# A nanobody against a bacterial AAA-type ATPase: design review

## The starting design

The target is a bacterial ATPase AAA-type core domain-containing protein, and the sequence here may be a single domain of it.

Target: MFSNRFGKKAIYLLDEPEAALSPARQLAFLQIIKELEQEAQFIIATHSPILLGYPHAQIIDFDARPIRETRYEDTMHYIITRRFLENRSKMLQELFDEGDE

Starting nanobody (VHH): EVQLLESGGGEVQPGGSLRLSCAASGFTAPIVEMSWYRQAPGKQREWVSTIYSFVPPAYAESVKGRFTISRDNAKNTLYLQMSSLRAEDTAVYYCAADSMELVPGEKSELVLDEYWGQGTLVTVKP

The predicted pose of the binder on its target:
């Protein structure tokens, strides 16, 4: 709290802030973070492929053993979302019964 | 005090053009979306167009290709350029704005608010 009194950043802790945000509003939220980042540090728990994509963000994978930093492109959020958007019909066919007996 | 003030309405011939303006004032939080809606006599209010911060604007099918939404961020003003106007475009046109603010506290909170103007009348003559 008082780090800003001495010229230091405030800290914002956010838990799944994307839950009530459209994709367009999630992008607008990145703009708000951008405008505040010189005056604040952000720690965000998120499942959003949009929020995880904030440039130069440190991404920590709490499901890894040991817990480790990861690249955005290596997150399951990015990999699955990208594959789904690029191959929607094919993935849904496989998911619902097409790739089996 | 947050205010949205529409202007530019009036009477126009079929096939004509008008430009609507919406001046936004009194906002302390960033405006993240601005929209135009319209309400014809005896009908429900319908969405016309929305402009976002950095994705392409969206339009109702009934106005695509004829209406263009734009925003001057320096003047905090929303515009709707209307062309090829038709009788069915006769309506009161409303400006709407949505703001988003990150409020510090024991736990940080996103606050979303929606604001509306009073409307400006567009009449396309028969």
């Amino acid at each position: 709290m008082f780090s800003n009194r001495f010229g230091k950043k405030a800290i914002y802790l956010l838990d799944e802030p994307e839950a009530a945000l459209s994709p367009a509003r999630q992008l607008a939220f990145l703009q708000i973070i951008k405008e505040l980042e010189q005056e604040a540090q952000f720690i965000i728990a998120t499942h959003s492929p949009i929020l995880l994509g904030y440039p130069h963000a440190q991404i920590i994978d709490f499901d890894a053993r040991p817990i480790r930093e990861t690249r955005y492109e290596d997150t399951m959020h990015y990999i699955i979302t990208r594959r789904f958007l690029e191959n929607r019909s094919k993935m849904l066919q496989e998911l619902f019964d097409e790739g089996d007996e | 005090e947050v205010q949205l003030l529409e202007s530019g309405g009036g009477e126009v011939q079929p096939g004509g053009s008008l430009r609507l303006s919406c001046a936004a004032s009194g906002f302390t939080a960033p405006i993240v979306e601005m929209s135009w809606y319209r309400q014809a006599p005896g009908k429900q209010r319908e969405w016309v167009s929305t402009i976002y911060s950095f994705v392409p604007p969206a339009y109702a099918e009934s106005v695509k290709g004829r209406f263009t939404i734009s925003r001057d961020n320096a003047k905090n003003t929303l515009y709707l350029q209307m062309s090829s106007l038709r009788a069915e475009d006769t309506a009161v046109y409303y400006c709407a704005a949505d703001s988003m603010e990150l409020v510090p506290g024991e736990k940080s909170e996103l606050v979303l608010d929606e604001y509306w103007g009073q409307g400006t009348l567009v009449t396309v003559k028969p």

Numbering runs sequentially along each chain and follows no antibody scheme. All structures are computed, and every effect reflects how a prediction model rates the interface rather than a measurement.

The binder's CDR1 and CDR2 sit against a target helix: Val32 rests on target Ala28, Tyr52 on target Ala24, and Phe54 across target Leu27, Ala28 and Gln31. Binder Glu33 and Asp98 both form salt bridges with target Arg25.

CDR3 covers a largely hydrophobic surface reaching from the helix to the target's strands. Its Met100 meets target Phe29 and Ile32, Leu110 meets target Leu21 and Phe29, and Leu102 lies against target Tyr12, Leu14 and Phe42. Binder Pro104 and Ser108 also touch target Tyr12, with the serine reaching target Leu14.

## The helix face and the neighbouring hydrophobic patch

Glu33Tyr/Met100Tyr is predicted to be severely damaging. The model cannot place this binder reliably, so the tyrosines have no contacts to interpret. One swap removes a charge partner of target Arg25, and the other puts a rigid ring where flexible methionine fits against target Phe29 and Ile32. Either could be responsible, and the starting design remains the baseline.

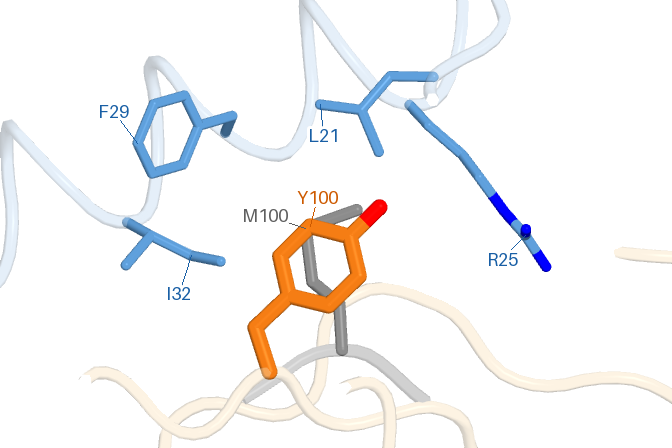
Met100Tyr, with the old side chain in gray, the new one in orange and target Leu21, Arg25, Phe29 and Ile32 in blue. Here and below, any dashes link polar atoms that lie close in one sampled model; the description keeps to bonds found in a majority of the models.

Tyr52Phe/Phe54Leu, in CDR2, is predicted to be tolerated, leaving the baseline as it is. Binder Phe52 still rests on target Ala24, while Leu54 keeps target Leu27 and Gln31 but lets go of Ala28. Neither the hydroxyl at 52 nor the aromatic ring at 54 appears essential.

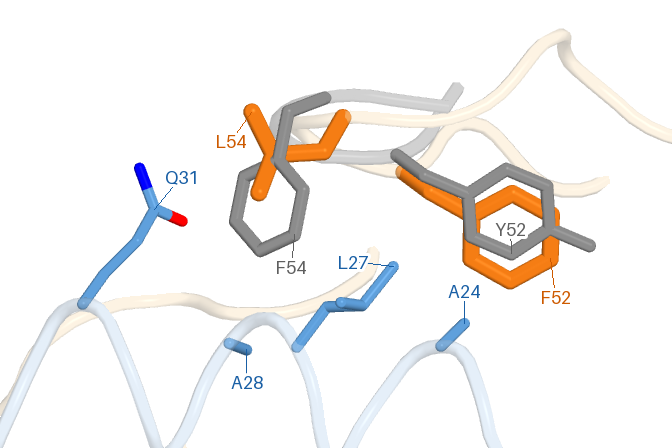
Tyr52Phe/Phe54Leu beside target Ala24, Leu27, Ala28 and Gln31.

Leu102Trp, in CDR3, roughly matches the baseline in silico and is not kept. The indole retains leucine's partners and adds target Leu36. Elsewhere, binder Met100 gains target Ala28 and binder Leu112 gains target Arg25, while Ser108 loses target Leu14. There seems to be room for a large ring, but no net reward.

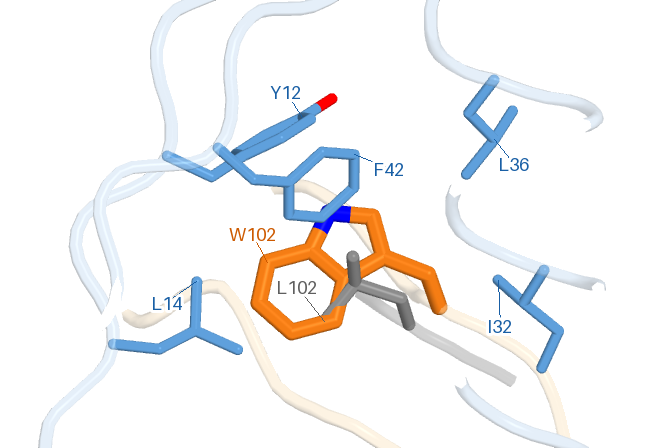
Leu102Trp among target Tyr12, Leu14, Ile32, Leu36 and Phe42.

With Tyr52Arg/Leu110Arg, the complex is predicted to be strongly destabilized, and no dependable binding arrangement emerges. The original residues cover nonpolar target side chains: Ala24 for the tyrosine, Leu21 and Phe29 for the leucine. Burying a charge at either site is probably costly, though this variant cannot separate the two.

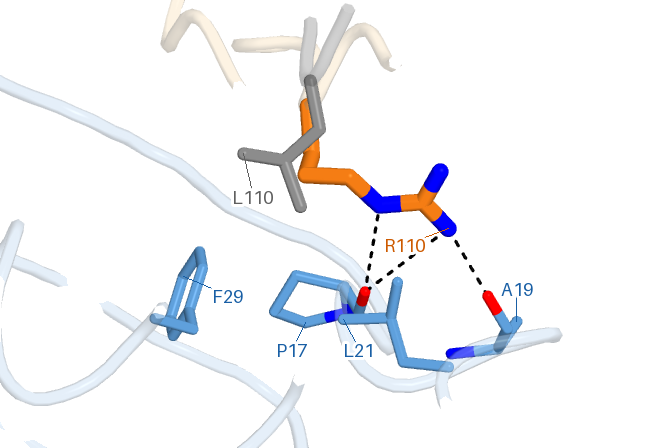
Leu110Arg near target Pro17, Ala19, Leu21 and Phe29.

Phe54Ala outperforms the baseline in silico and is carried forward. The alanine touches only target Leu27, giving up Ala28 and Gln31, but neighbouring binder Ser53 now hydrogen-bonds to target Gln31 through both backbone and side chain. Removing the ring probably lets CDR2 settle into this polar pairing, an example of a swap paying off through the residue next door.

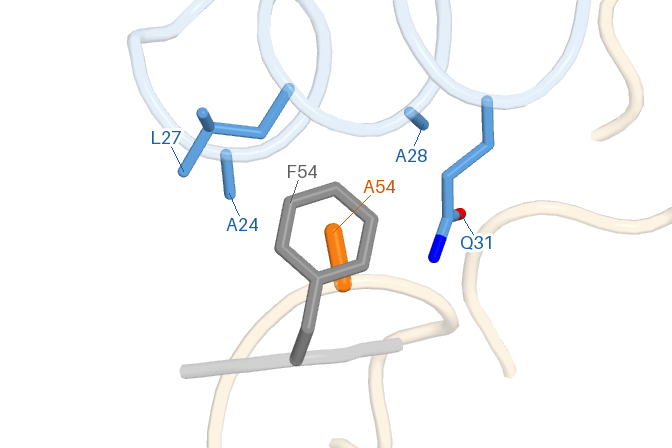
Phe54Ala facing target Ala24, Leu27, Ala28 and Gln31.

## CDR3 along the target strand

Ser108Lys is predicted to be tolerated, without a gain, and is not adopted. In the current baseline, the serine lies against target Tyr12 and Leu14 and hydrogen-bonds to the backbone of target Leu13 through its own backbone and hydroxyl. Lysine holds no consistent contact. Binder Leu102 meanwhile picks up target Phe29, Ile32 and Leu36, which may offset the loss.

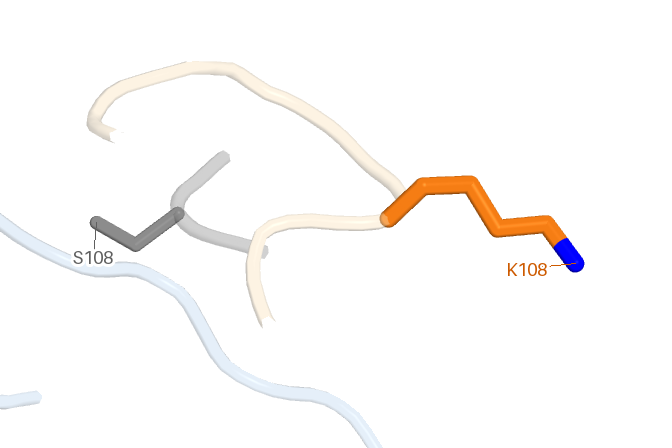
Ser108Lys, with the old binder overlaid on the new pose and no target residue near enough to draw.

Leu102Ile/Lys107Ile is predicted to stabilize the complex, and both swaps join the baseline. Binder Ile102 keeps target Tyr12 and Phe42 and trades Leu14 for Phe29. Where Lys107 only grazes target Leu13 and Asp15, Ile107 sits against Leu13, a plausible hydrophobic match. Binder Leu110 and Leu112 also gain target Pro17 and Arg25 respectively, while the Ser108 hydroxyl loses its hydrogen bond. The credit belongs to the pair.

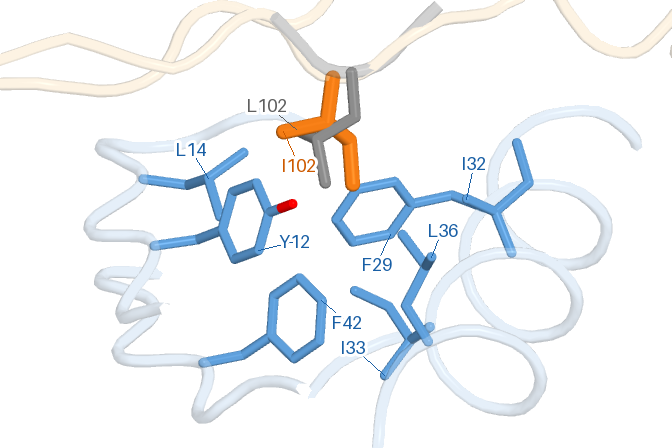
Leu102Ile in the patch that includes target Tyr12, Leu14, Phe29 and Phe42.

## Around target Gln31 and Arg25

Ser53Tyr/Met100Thr underperforms by a wide margin in silico. Binder Tyr53 leans on target Ala28 and Gln31 but lacks serine's hydrogen bonds. Met100 spans target Arg25, Phe29 and Ile32, whereas the short threonine scarcely reaches Ile32. Binder Ala54, Ile102 and Ser108 each lose some packing too. Both the broken polar pairing and the thinner hydrophobic cover are likely costs.

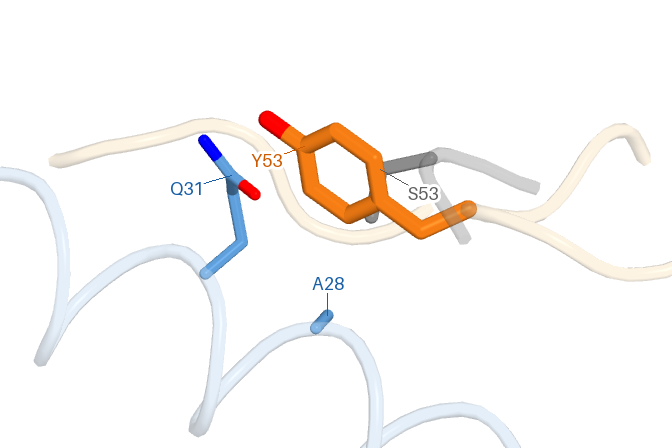
Ser53Tyr next to target Ala28 and Gln31.

Glu33Asp/Ala54Val is predicted to be damaging. The shorter acid in CDR1 keeps the salt bridge to target Arg25 but no longer lies along that side chain. Binder Val54 adds contact with target Gln31, and the Ser53 backbone bond to that glutamine disappears. Reduced reach at 33 or crowding at 54 could explain the result, which comes despite binder Met100 gaining target Leu21.

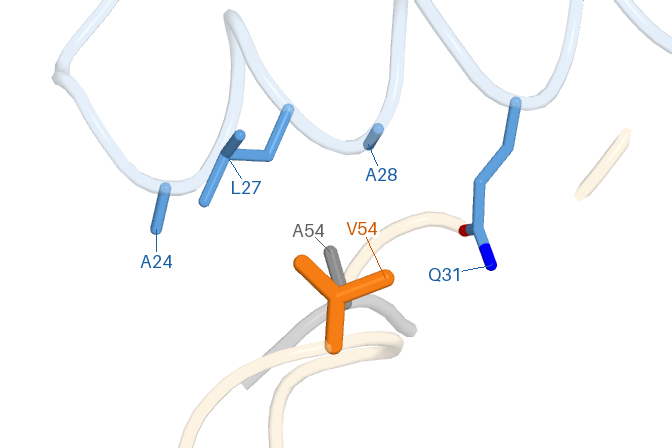
Ala54Val against target Ala24, Leu27, Ala28 and Gln31.

Asp98Tyr, near the start of CDR3, performs on a par with the baseline in silico and is not retained. The salt bridge to target Arg25 gives way to a glancing contact, and binder Met100 gains target Ala28. This acid seems dispensable, perhaps because binder Glu33 still pairs with the arginine.

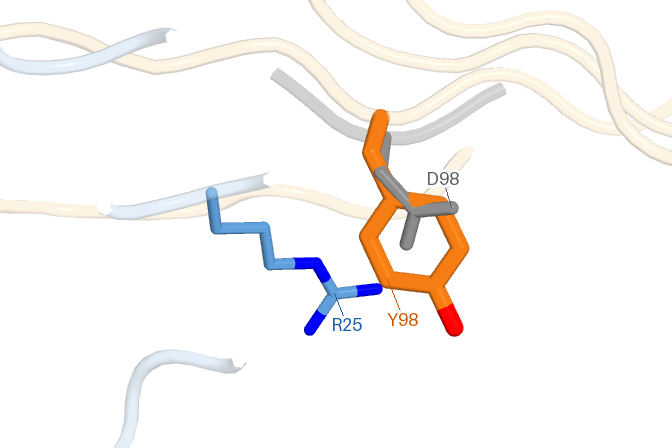
Asp98Tyr alongside target Arg25.

## The strand edge and the helix flank

For Ala54Thr/Ser108Trp, the prediction is a sharply destabilized complex. Binder Thr54 hydrogen-bonds to the backbone of target Ala24 and extends its packing from target Leu27 to Ala28 and Gln31. Binder Trp108 keeps the backbone pairing with target Leu13, bonds to the backbone of target Ile11, and covers Tyr12 and Leu13 rather than Tyr12 and Leu14. The Ser53 backbone bond to target Gln31 is again lost, but the contacts, mostly gains, do not explain so large a drop.

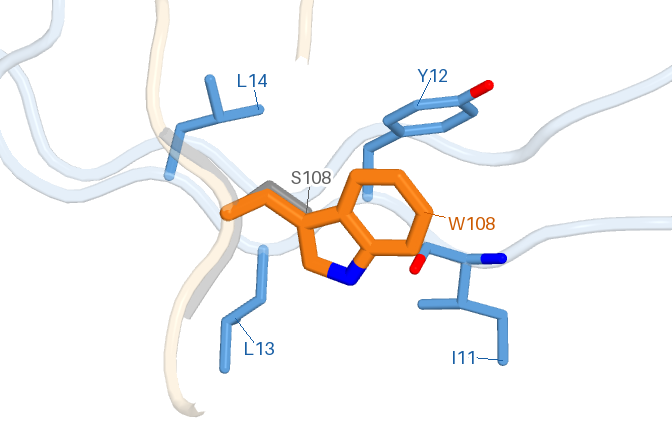
Ser108Trp along target Ile11, Tyr12, Leu13 and Leu14.

Pro30Leu/Ile107Lys underperforms in silico. In CDR1, leucine touches target Ile32 just as proline does. The restored Lys107 leaves target Leu13 for a salt bridge with target Asp15, and binder Leu110 and Leu112 lose target Pro17 and Arg25. This fits a preference for hydrophobic packing at 107, although losing proline's rigidity may also matter.

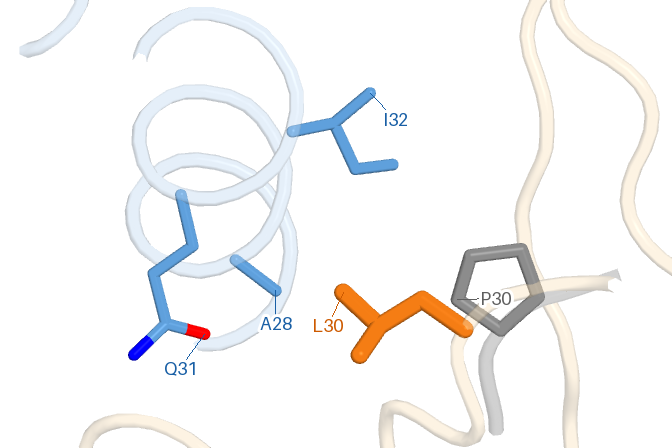
Pro30Leu near target Ala28, Gln31 and Ile32.

## CDR3 over target Tyr12 and Leu21

Ile102Leu/Pro104Phe is predicted to be advantageous and becomes the baseline. Back as leucine, binder position 102 keeps target Tyr12 and Phe42 but releases Phe29. Binder Phe104 rests on target Tyr12, where proline touches both Tyr12 and Phe2. Target Leu21 passes from binder Leu110 to Met100, and binder Leu112 eases off target Arg25. Aromatic packing or a freer loop backbone might explain the gain, but neither swap is tested alone.

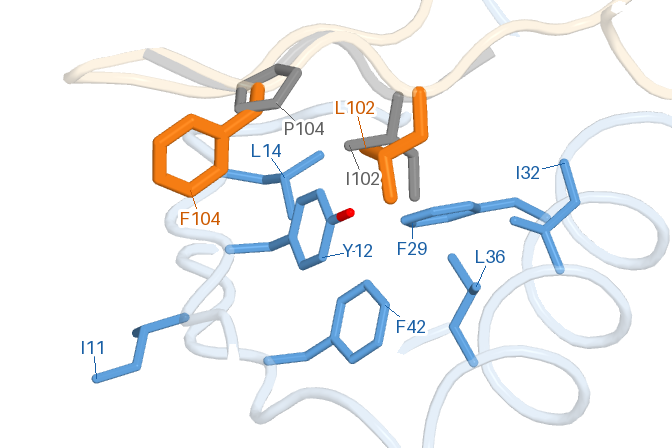
Ile102Leu/Pro104Phe with target residues including Tyr12, Leu14, Phe29 and Phe42.

Leu112Trp, late in CDR3, is predicted to destabilize the complex. Leucine only brushes target Ala20, Leu21 and Arg25. Tryptophan presses on that arginine, while binder Met100 loses target Leu21, suggesting that bulk here disturbs the neighbouring packing.

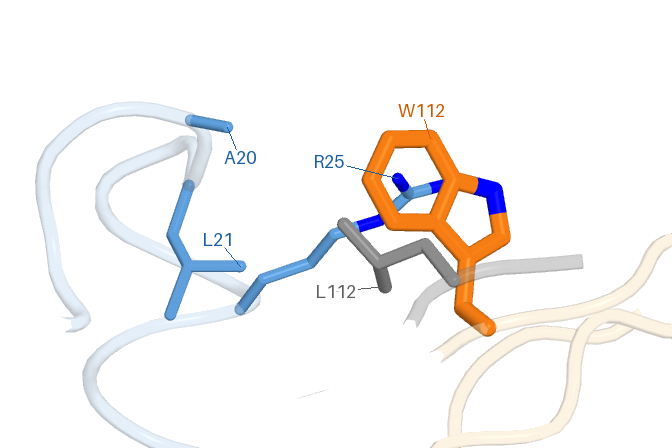
Leu112Trp beside target Ala20, Leu21 and Arg25.

Leu102Phe underperforms the baseline in silico. The ring keeps target Tyr12 and Phe42 and adds Leu14, Phe29, Ile32 and Leu36, while binder Leu110 regains target Leu21. These contacts leave the loss unexplained. Size alone is also a poor explanation, since tryptophan is tolerated here in the starting design.

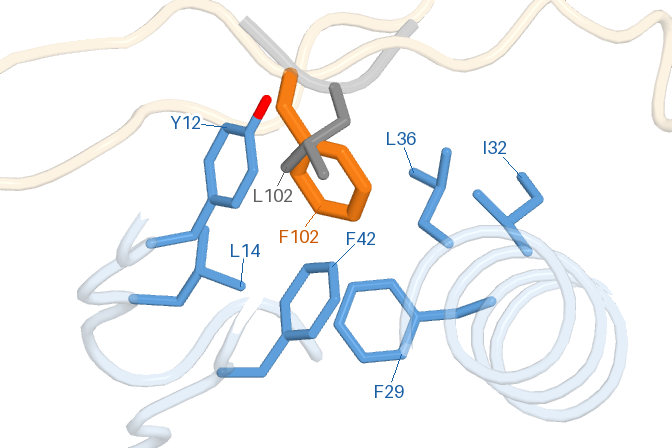
Leu102Phe amid target Tyr12, Leu14, Phe29, Ile32, Leu36 and Phe42.

## CDR2 over target Ala24

Tyr52Asn/Val55Ile is predicted to be damaging. Binder Asn52 barely reaches target Ala24, which the tyrosine covers, although Ile55 makes a firmer contact there than valine does. Binder Pro30 loses target Ile32, Glu33 loses its packing against target Arg25, and Ser53 loses its backbone bond to target Gln31. The ring at 52 may help seat both CDR1 and CDR2, though an effect of Ile55 cannot be excluded.

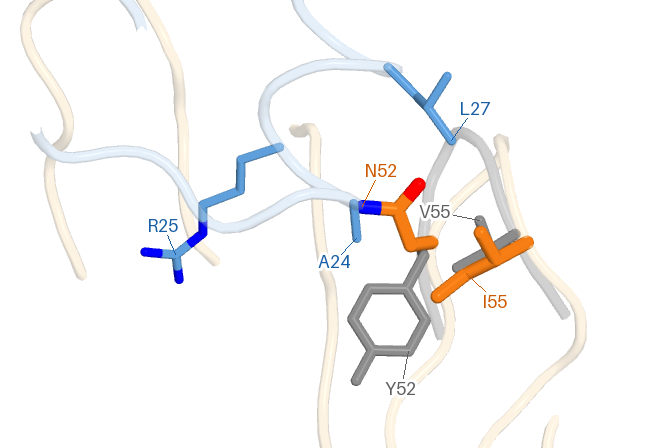
Tyr52Asn/Val55Ile facing target Ala24, Arg25 and Leu27.

## The whole interface

The best design carries Phe54Ala/Pro104Phe/Lys107Ile, with position 102 back at its original leucine. It far outperforms the start in silico, and its interface is predicted with moderate confidence.

Final nanobody: EVQLLESGGGEVQPGGSLRLSCAASGFTAPIVEMSWYRQAPGKQREWVSTIYSAVPPAYAESVKGRFTISRDNAKNTLYLQMSSLRAEDTAVYYCAADSMELVFGEISELVLDEYWGQGTLVTVKP

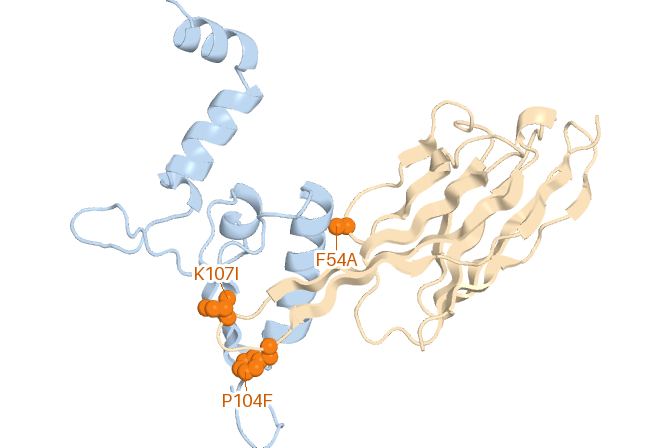
The final complex, with the target in pale blue, the binder in pale orange and the Phe54Ala/Pro104Phe/Lys107Ile side chains as orange spheres.

Along the target helix, the predictions favor an aromatic ring at binder position 52 over target Ala24, serine at 53 to hydrogen-bond with target Gln31, and a small alanine at 54 that appears to make room for it. They also favor glutamate at 33 against target Arg25, a long, flexible hydrophobe at 100 across target Phe29 and Ile32, and leucine at 110 beside target Phe29.

Toward the strands, they favor leucine or isoleucine at binder position 102, phenylalanine at 104 on target Tyr12, and isoleucine at 107 on target Leu13. Of the retained swaps, only Phe54Ala shows its benefit alone, and most other preferences rest on paired swaps. Binder positions 98 and 108 have some latitude, accepting tyrosine and lysine respectively.

The predictions argue against phenylalanine at 102 and tryptophan at 112. With less certainty about the individual swap, they also disfavor arginine at 52 or 110, tyrosine or threonine at 100, valine or threonine at 54, and tryptophan at 108. Overall, they favor preserving the hydrogen bonds to target Gln31 and the hydrophobic fit of CDR3 over simply adding contacts.